# Designing an antibody Fv against a YdbL family protein

The target, a YdbL family protein from Oceanospirillaceae: MIKYALKTVMKPFILLTLMFSLANTAWALSLDEAKSQGLVGELSNGYLGLVKNGNAAVKNLVDDINRKRRAAYAAKAKKAGVELKIIEIRIGERLQERANKGEYVQRSNGQWQQK

The starting Fv, with heavy (H:) and light (L:) chains each numbered sequentially: VH: QVQLVQSGAEVKKPGSSVKVSCKASGGSISDLDISWVRQAPGQGLEWMGWILPIFDATNYAQKFQGRVIITADESSNTAYMELNSLKSEDTAVYYCAKRESFFSIFSDKNALGGFDIWGQGTMVTVSS VL: DIVLTQTPLSLPVSLGDQASISCRSSQSSEDKYDFSDLHWYLQKPGQSPKLLIYKVSNRASGVPDRFSGSGSGTDFTLKISRVEAEDLGVYFCSQSLLGVKVTFGAGTKLELK

Co-folded model of the target and the binder:
């Protein structure tokens, strides 16, 4: 896919640039949009959760990001010589602190709270 | 306002253990992120470990792993640091210090800021 | 592990001088989950450390505006615009690594010439 798409799009210079720009922009805006709409929020354990019932696209976004997060957290736990839970708790605390005003964070008792 | 009051000075022999207490007042210890930091005479600050009581989670500096045990007792609102197999190099002032835990309070304040409240320190002397 | 290198280790001053203390971290963030925050403490003789600056540049409650912090990446600076007698003591930088571990610099003793 990448090799073939790059060669094809390089011939129509403008198309490759637009697809690359849109992909980067859409990725950032999709997560930001889901958070700003109150569809997803930060759990206390460092993962995204559904605040409201979302469509399949929102569920897939959450699942994909959480898979990537878990892999990153596991690598950090190994490097630091600590259990994965320690990394999850600490990063979760930071992600909830950094959440923007109006975004959702989950309290330790399971309740969602808007910042 | 939270305050941290530590137990009194101790004189110990090599090979023994010490358990220093850190009593919180003006707030629940469950809302705190408590660290233990020591300072040998004329030396700098050395972080030993933390406890986050709301999750019953601890982490220790590698140097102290296997020798230090940090606990919290919510009924007495007190954190403890126990250091085993004492050596003369463990002669130091031992401090407890706290940060706010974001999980227990939701505010505009920075829960992951620096250590804003410190105990008065507990001198532990290990005589050879 | 992260090492914080403070310079100078001793800083002789006259009252009214400007003072500057450096703290250099051996690592910077590698990805968006590598959070670390730099703080500054003052310890006066016979006292517990007191928080001066948190998260690089924020003054703690009651800290005079002659204290300022700055920096990014691996290089951080504490400045005192006009040293007063009450500012004498040992200054420590500290970094919380991933929220998992805490490191202190060796300290800088601010003392009269």

All structures and binding outcomes here are computed predictions, not laboratory measurements.

## H:serine 107 to glycine, H:leucine 112 to isoleucine

Would I regret ordering these CDR-H3 mutations?

No, predicted binding improves, and this design becomes the template. H:Leu112 packs against the target's Glu93 and Arg94 (target residues carry no prefix), whereas isoleucine makes no steady contact. H:Gly107 only grazes Gln113. The benefit may be indirect: H:Ser101 gains a hydrogen bond to Glu93, and H:Leu52 now packs against Arg90.

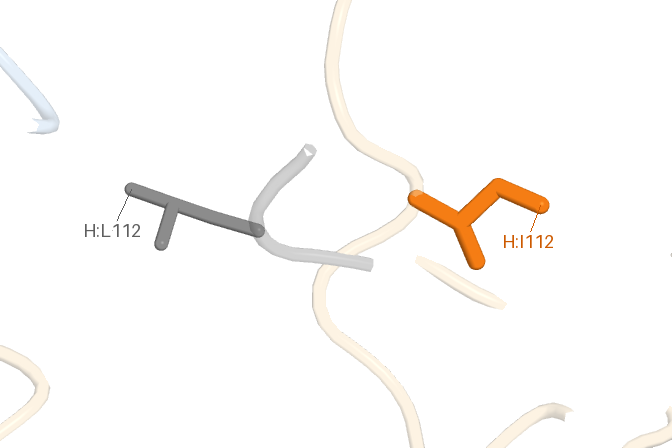
H:leucine 112 to isoleucine, with the old side chain gray and the new orange; target residues are blue in close-ups, but none is near enough here. These views use one predicted model apiece and draw its polar contacts as dashes; the description keeps to bonds found in a majority of the models.

## H:tryptophan 50 to tyrosine, H:alanine 111 to glycine

What would you expect from this pair in CDR-H2 and CDR-H3?

Expect much weaker binding. Tryptophan's broad ring lies against Ile86 and Arg90, while the smaller tyrosine just brushes Val82 and Ile86. Position 111 also loses its backbone hydrogen bond to Glu97, perhaps because glycine loosens the loop.

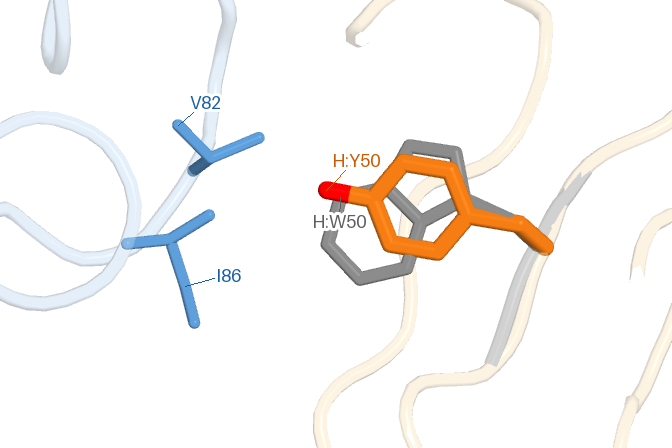
H:tryptophan 50 to tyrosine, beside Val82 and Ile86.

## H:asparagine 59 to aspartate, H:phenylalanine 103 to tyrosine

How is this CDR-H2 and CDR-H3 variant expected to compare with the template?

Binding is likely impaired. H:Asn59 rests on Ile86, but aspartate only skims Val82; a charge may suit this hydrophobic patch poorly. H:Phe103 packs against Ser44 and Glu93, while tyrosine finds no steady contact.

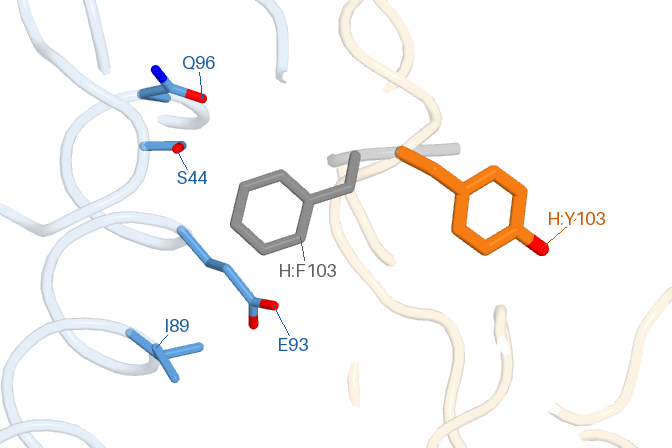
H:phenylalanine 103 to tyrosine, with Ser44, Ile89, Glu93 and Gln96.

## H:alanine 57 to glycine, H:asparagine 110 to isoleucine

Is binding predicted to be better with these CDR-H2 and CDR-H3 mutations?

No, far worse. Glycine gives up alanine's light touch on Ile86 and Ile89, and nonpolar isoleucine hardly reaches Glu97, where asparagine packs. The binder shifts, taking H:Trp50 and H:Leu52 off Arg90.

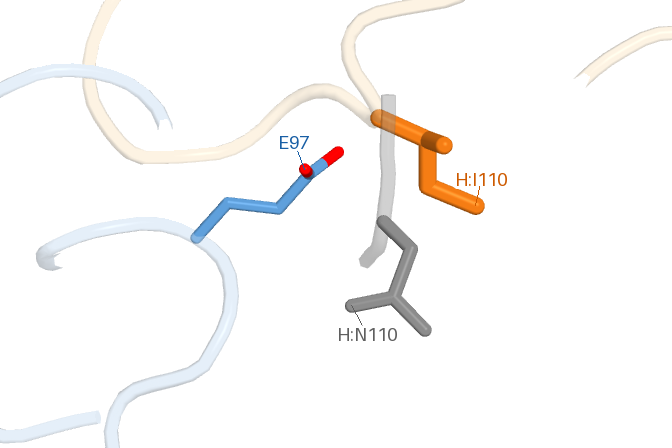
H:asparagine 110 to isoleucine, near Glu97.

## H:phenylalanine 103 to tyrosine, H:asparagine 110 to serine

Would I regret ordering this CDR-H3 pair?

Probably, as predicted binding falls. Tyrosine again loses phenylalanine's packing, suggesting that its hydroxyl fits poorly, and the short serine only grazes Glu97. The H:Ser101 hydrogen bond to Glu93 also disappears.

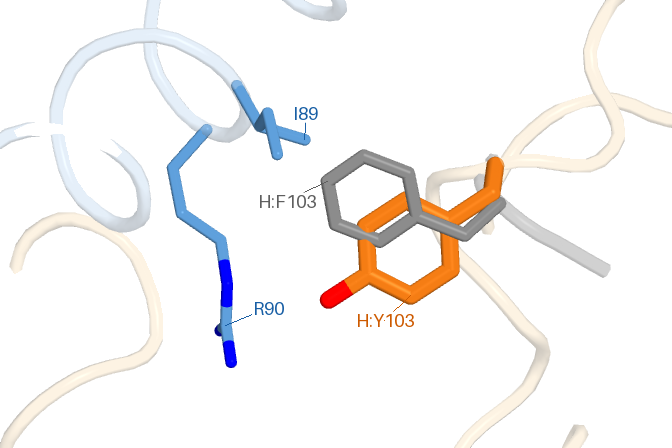
H:phenylalanine 103 to tyrosine, with Ile89 and Arg90.

## H:arginine 99 to glutamine, L:aspartate 37 to glutamate

What would you expect from these mutations in CDR-H3 and CDR-L1?

Expect weaker binding, although the chemistry looks reasonable: glutamine removes a positive charge near Arg90, and glutamate keeps the salt bridge to Arg94. The binder shifts, however, and H:Trp50 and H:Leu52 leave Arg90, which may outweigh any relief from repulsion.

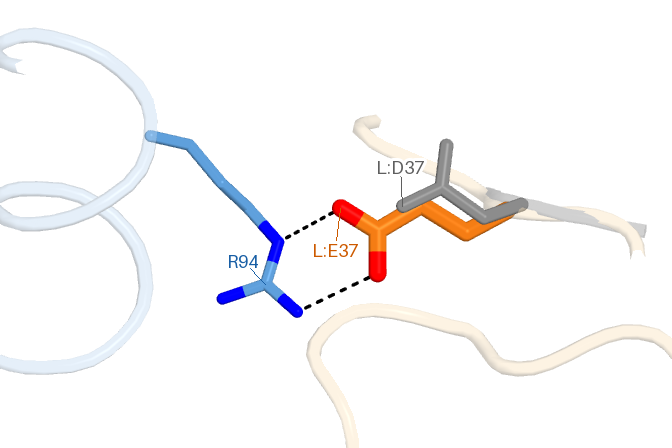
L:aspartate 37 to glutamate, beside Arg94.

## H:serine 101 to tyrosine, L:lysine 101 to glutamate

How should this CDR-H3 and CDR-L3 variant compare with the template?

Binding is likely much impaired. Bulky tyrosine trades serine's hydrogen bond to Glu93 for a glancing contact with Ile89. Glutamate cannot donate the hydrogen bond that lysine makes to the Ala80 backbone.

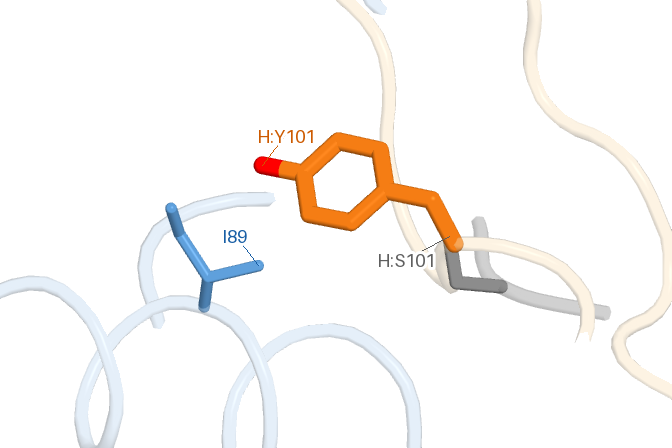
H:serine 101 to tyrosine, near Ile89.

## H:phenylalanine 55 to tyrosine, L:glutamate 30 to lysine

Does the modelled binder do better with this CDR-H2 and CDR-L1 pair?

No, much worse. Tyrosine preserves the packing on Ile89, so suspicion falls on the charge reversal, which breaks the salt bridge to Lys79. H:Ser101, H:Phe102 and H:Phe103 also lose contacts with Glu93.

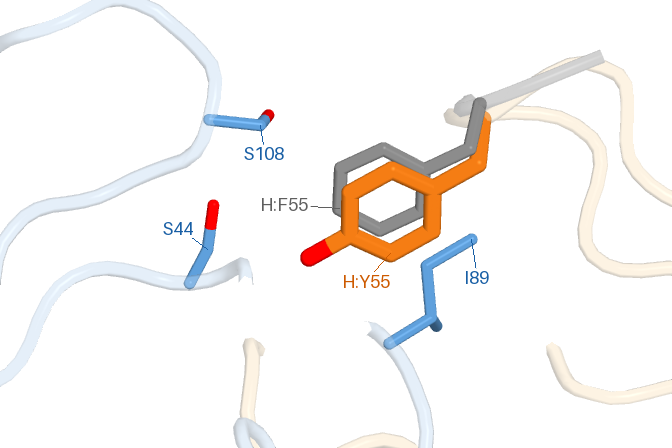
H:phenylalanine 55 to tyrosine, with Ser44, Ile89 and Ser108.

## L:tyrosine 33 to asparagine, L:phenylalanine 35 to leucine

Would I regret ordering these CDR-L1 mutations?

Probably, since predicted binding drops sharply. L:Tyr33 covers Ala72, Tyr73, Lys76, Ile91 and Leu95, and L:Phe35 covers Arg90, Ile91 and Arg94. Their smaller replacements reach only Arg98, suggesting that this helical surface needs large rings.

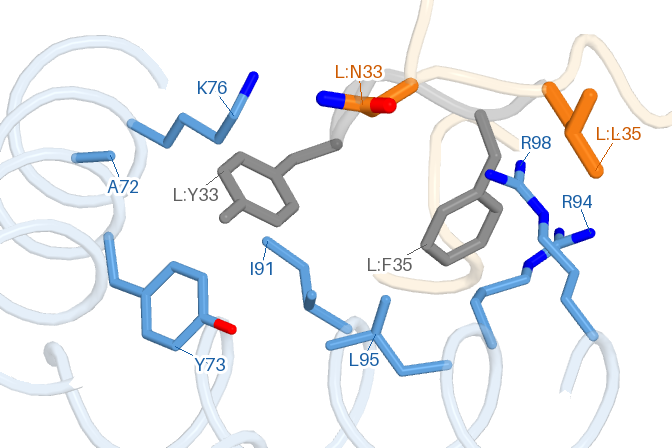
L:tyrosine 33 to asparagine and L:phenylalanine 35 to leucine, with Tyr73, Lys76, Ile91, Arg94 and Arg98.

## H:serine 101 to glycine, L:lysine 101 to alanine

What would you expect from shortening these CDR-H3 and CDR-L3 side chains?

Expect far weaker binding. The hydrogen bonds to Glu93 and Ala80 vanish, as with tyrosine and glutamate earlier. Missing bonds therefore explain both trials better than bulk or reversed charge alone, though neither trial separates the two positions.

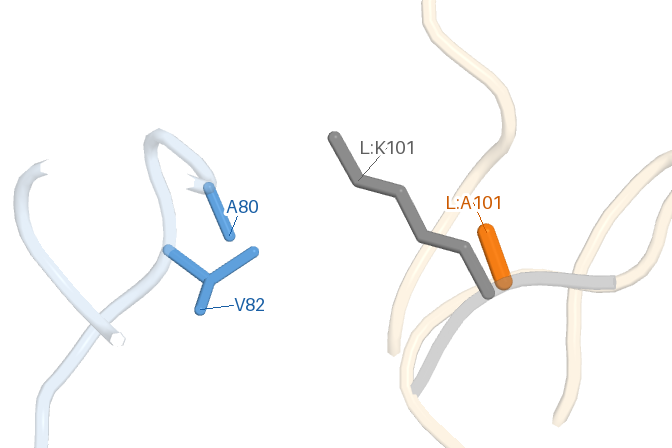
L:lysine 101 to alanine, with Ala80 and Val82.

## L:serine 36 to leucine, L:leucine 98 to asparagine

How is this CDR-L1 and CDR-L3 variant expected to compare with the template?

Binding is likely improved, making this the new template. Position 98 moves from Lys76 to Ile91, while position 36 has no steady target contact either way. L:Tyr33 regains Arg69, and L:Phe35 exchanges Arg90 and Ile91 for Leu95 and Arg98. The loops may settle better, but the contacts offer no clear cause.

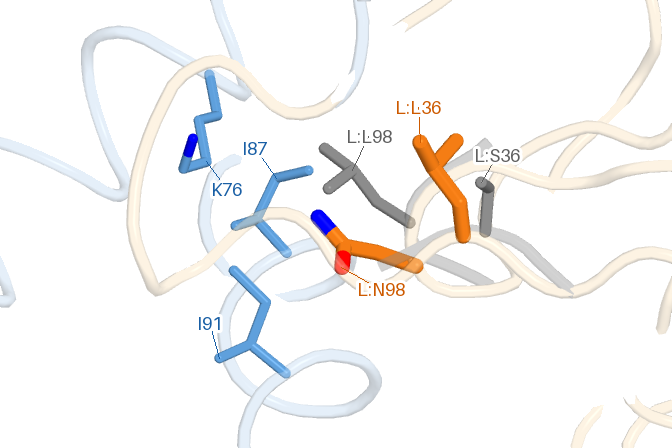
L:leucine 98 to asparagine and L:serine 36 to leucine, with Lys76, Ile87 and Ile91.

## H:phenylalanine 55 to lysine, H:phenylalanine 106 to isoleucine

Is binding predicted to be better with these CDR-H2 and CDR-H3 mutations?

Yes, and both join the template. Lysine still packs on Ile89, presumably through its long carbon chain, and adds a hydrogen bond to Ser44. The backbone hydrogen bond to Lys85 passes from position 55 to H:Asp56. Isoleucine keeps Gln113 and swaps Val105 for Arg107.

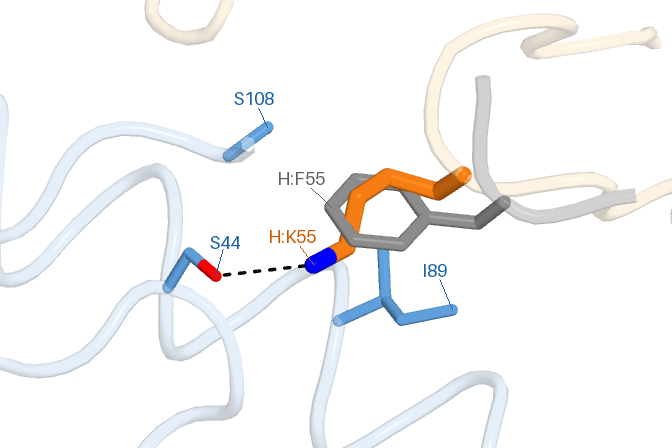
H:phenylalanine 55 to lysine, with Ser44, Ile89 and Ser108.

## H:isoleucine 106 to alanine, L:phenylalanine 35 to tyrosine

Would I regret ordering this CDR-H3 and CDR-L1 pair?

Not really: predicted binding is about unchanged, so the template stays. Alanine loses Arg107 and Gln113. Tyrosine keeps Arg94, trades Leu95 and Arg98 for Ile91, and hydrogen-bonds to the Arg90 backbone. Gains and losses may cancel.

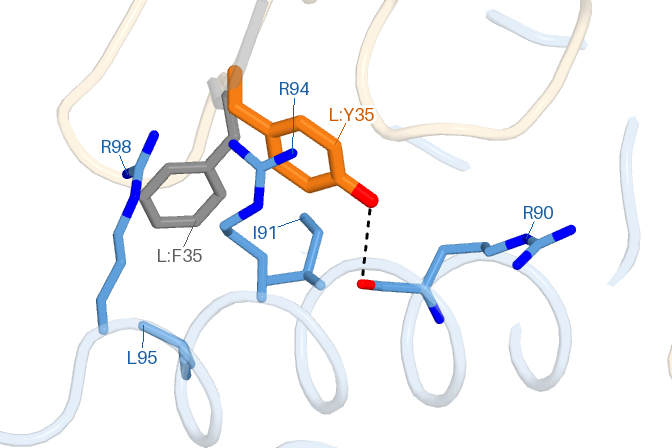
L:phenylalanine 35 to tyrosine, with Arg90, Ile91, Arg94, Leu95 and Arg98.

## L:glycine 99 to aspartate, L:valine 100 to lysine

What would you expect from these neighboring CDR-L3 mutations?

Expect much weaker binding. In the template, L:Gly99 makes a backbone hydrogen bond to Arg90, and L:Val100 nestles against Val82, Ile87 and Arg90. Larger, charged residues plausibly crowd this spot, but the variant's placement is too uncertain to read contacts from.

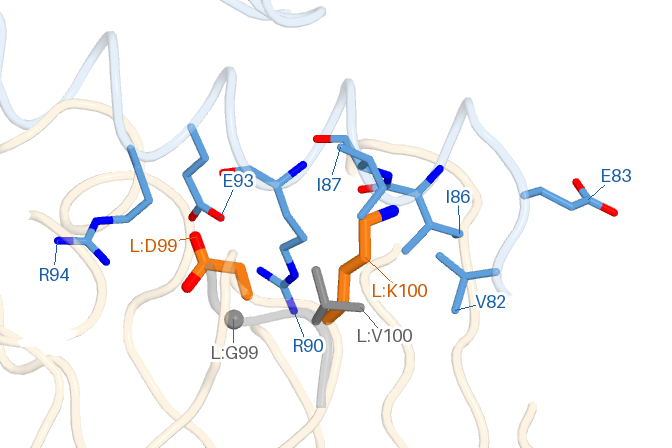
L:glycine 99 to aspartate and L:valine 100 to lysine, overlaid on the template's pose near Val82, Ile87 and Arg90.

## H:asparagine 59 to valine, H:serine 104 to glutamine

How should this CDR-H2 and CDR-H3 variant compare with the template?

Binding is likely impaired. Valine keeps the packing on Ile86, and glutamine loses only a faint contact with Arg107, so local changes explain little. Elsewhere, H:Ile54 leaves Ser108 and L:Phe35 changes partners.

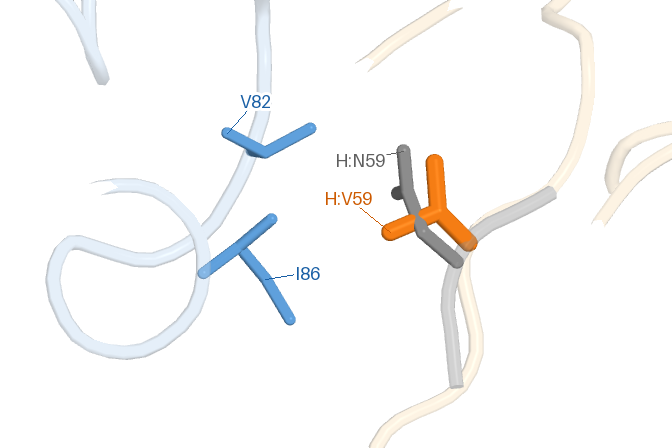
H:asparagine 59 to valine, with Val82 and Ile86.

## The final design

The best design is the last template, carrying H:Lys55, H:Ile106, H:Gly107, H:Ile112, L:Leu36 and L:Asn98. It is predicted to bind far better than the start, with a confidently modelled interface.

Its sequence: VH: QVQLVQSGAEVKKPGSSVKVSCKASGGSISDLDISWVRQAPGQGLEWMGWILPIKDATNYAQKFQGRVIITADESSNTAYMELNSLKSEDTAVYYCAKRESFFSIIGDKNAIGGFDIWGQGTMVTVSS VL: DIVLTQTPLSLPVSLGDQASISCRSSQSSEDKYDFLDLHWYLQKPGQSPKLLIYKVSNRASGVPDRFSGSGSGTDFTLKISRVEAEDLGVYFCSQSLNGVKVTFGAGTKLELK

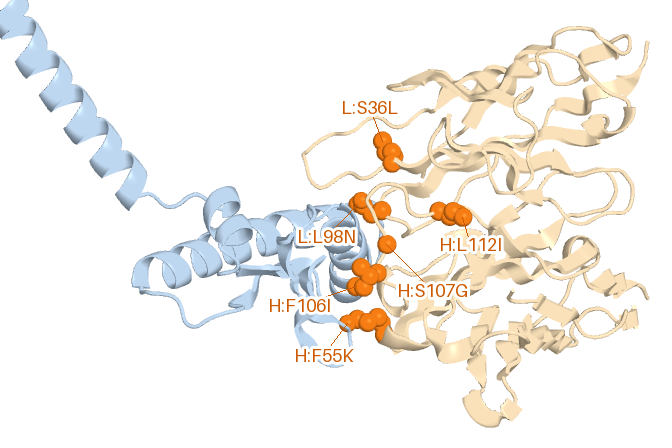
The final complex, with the target pale blue, the binder pale orange and mutated side chains as orange spheres.

## What this target wants

Because every trial pairs two mutations, preferences at single positions are inferences. The predictions favor aromatic rings at H:50, H:103, L:33 and L:35, covering the helical surface around Tyr73, Ile86, Ile89 and Ile91. Acidic residues complement the target's positive charges: L:Glu30 meets Lys79, L:Asp31 and L:Asp34 meet Lys76, L:Asp37 meets Arg94, and H:Asp33 meets Arg90.

They also favor hydrogen-bond donors at H:Ser101, H:Lys55 and L:Lys101, facing Glu93, Ser44 and Ala80, and small, uncharged residues at L:99 and L:100. H:106 appears not to need a ring.

The changes to avoid, by these predictions, are shrinking the rings at H:50, L:33 and L:35, adding a hydroxyl to H:Phe103, reversing the charge at L:30, removing the donors at both positions 101, and crowding L:99 and L:100 with charged side chains.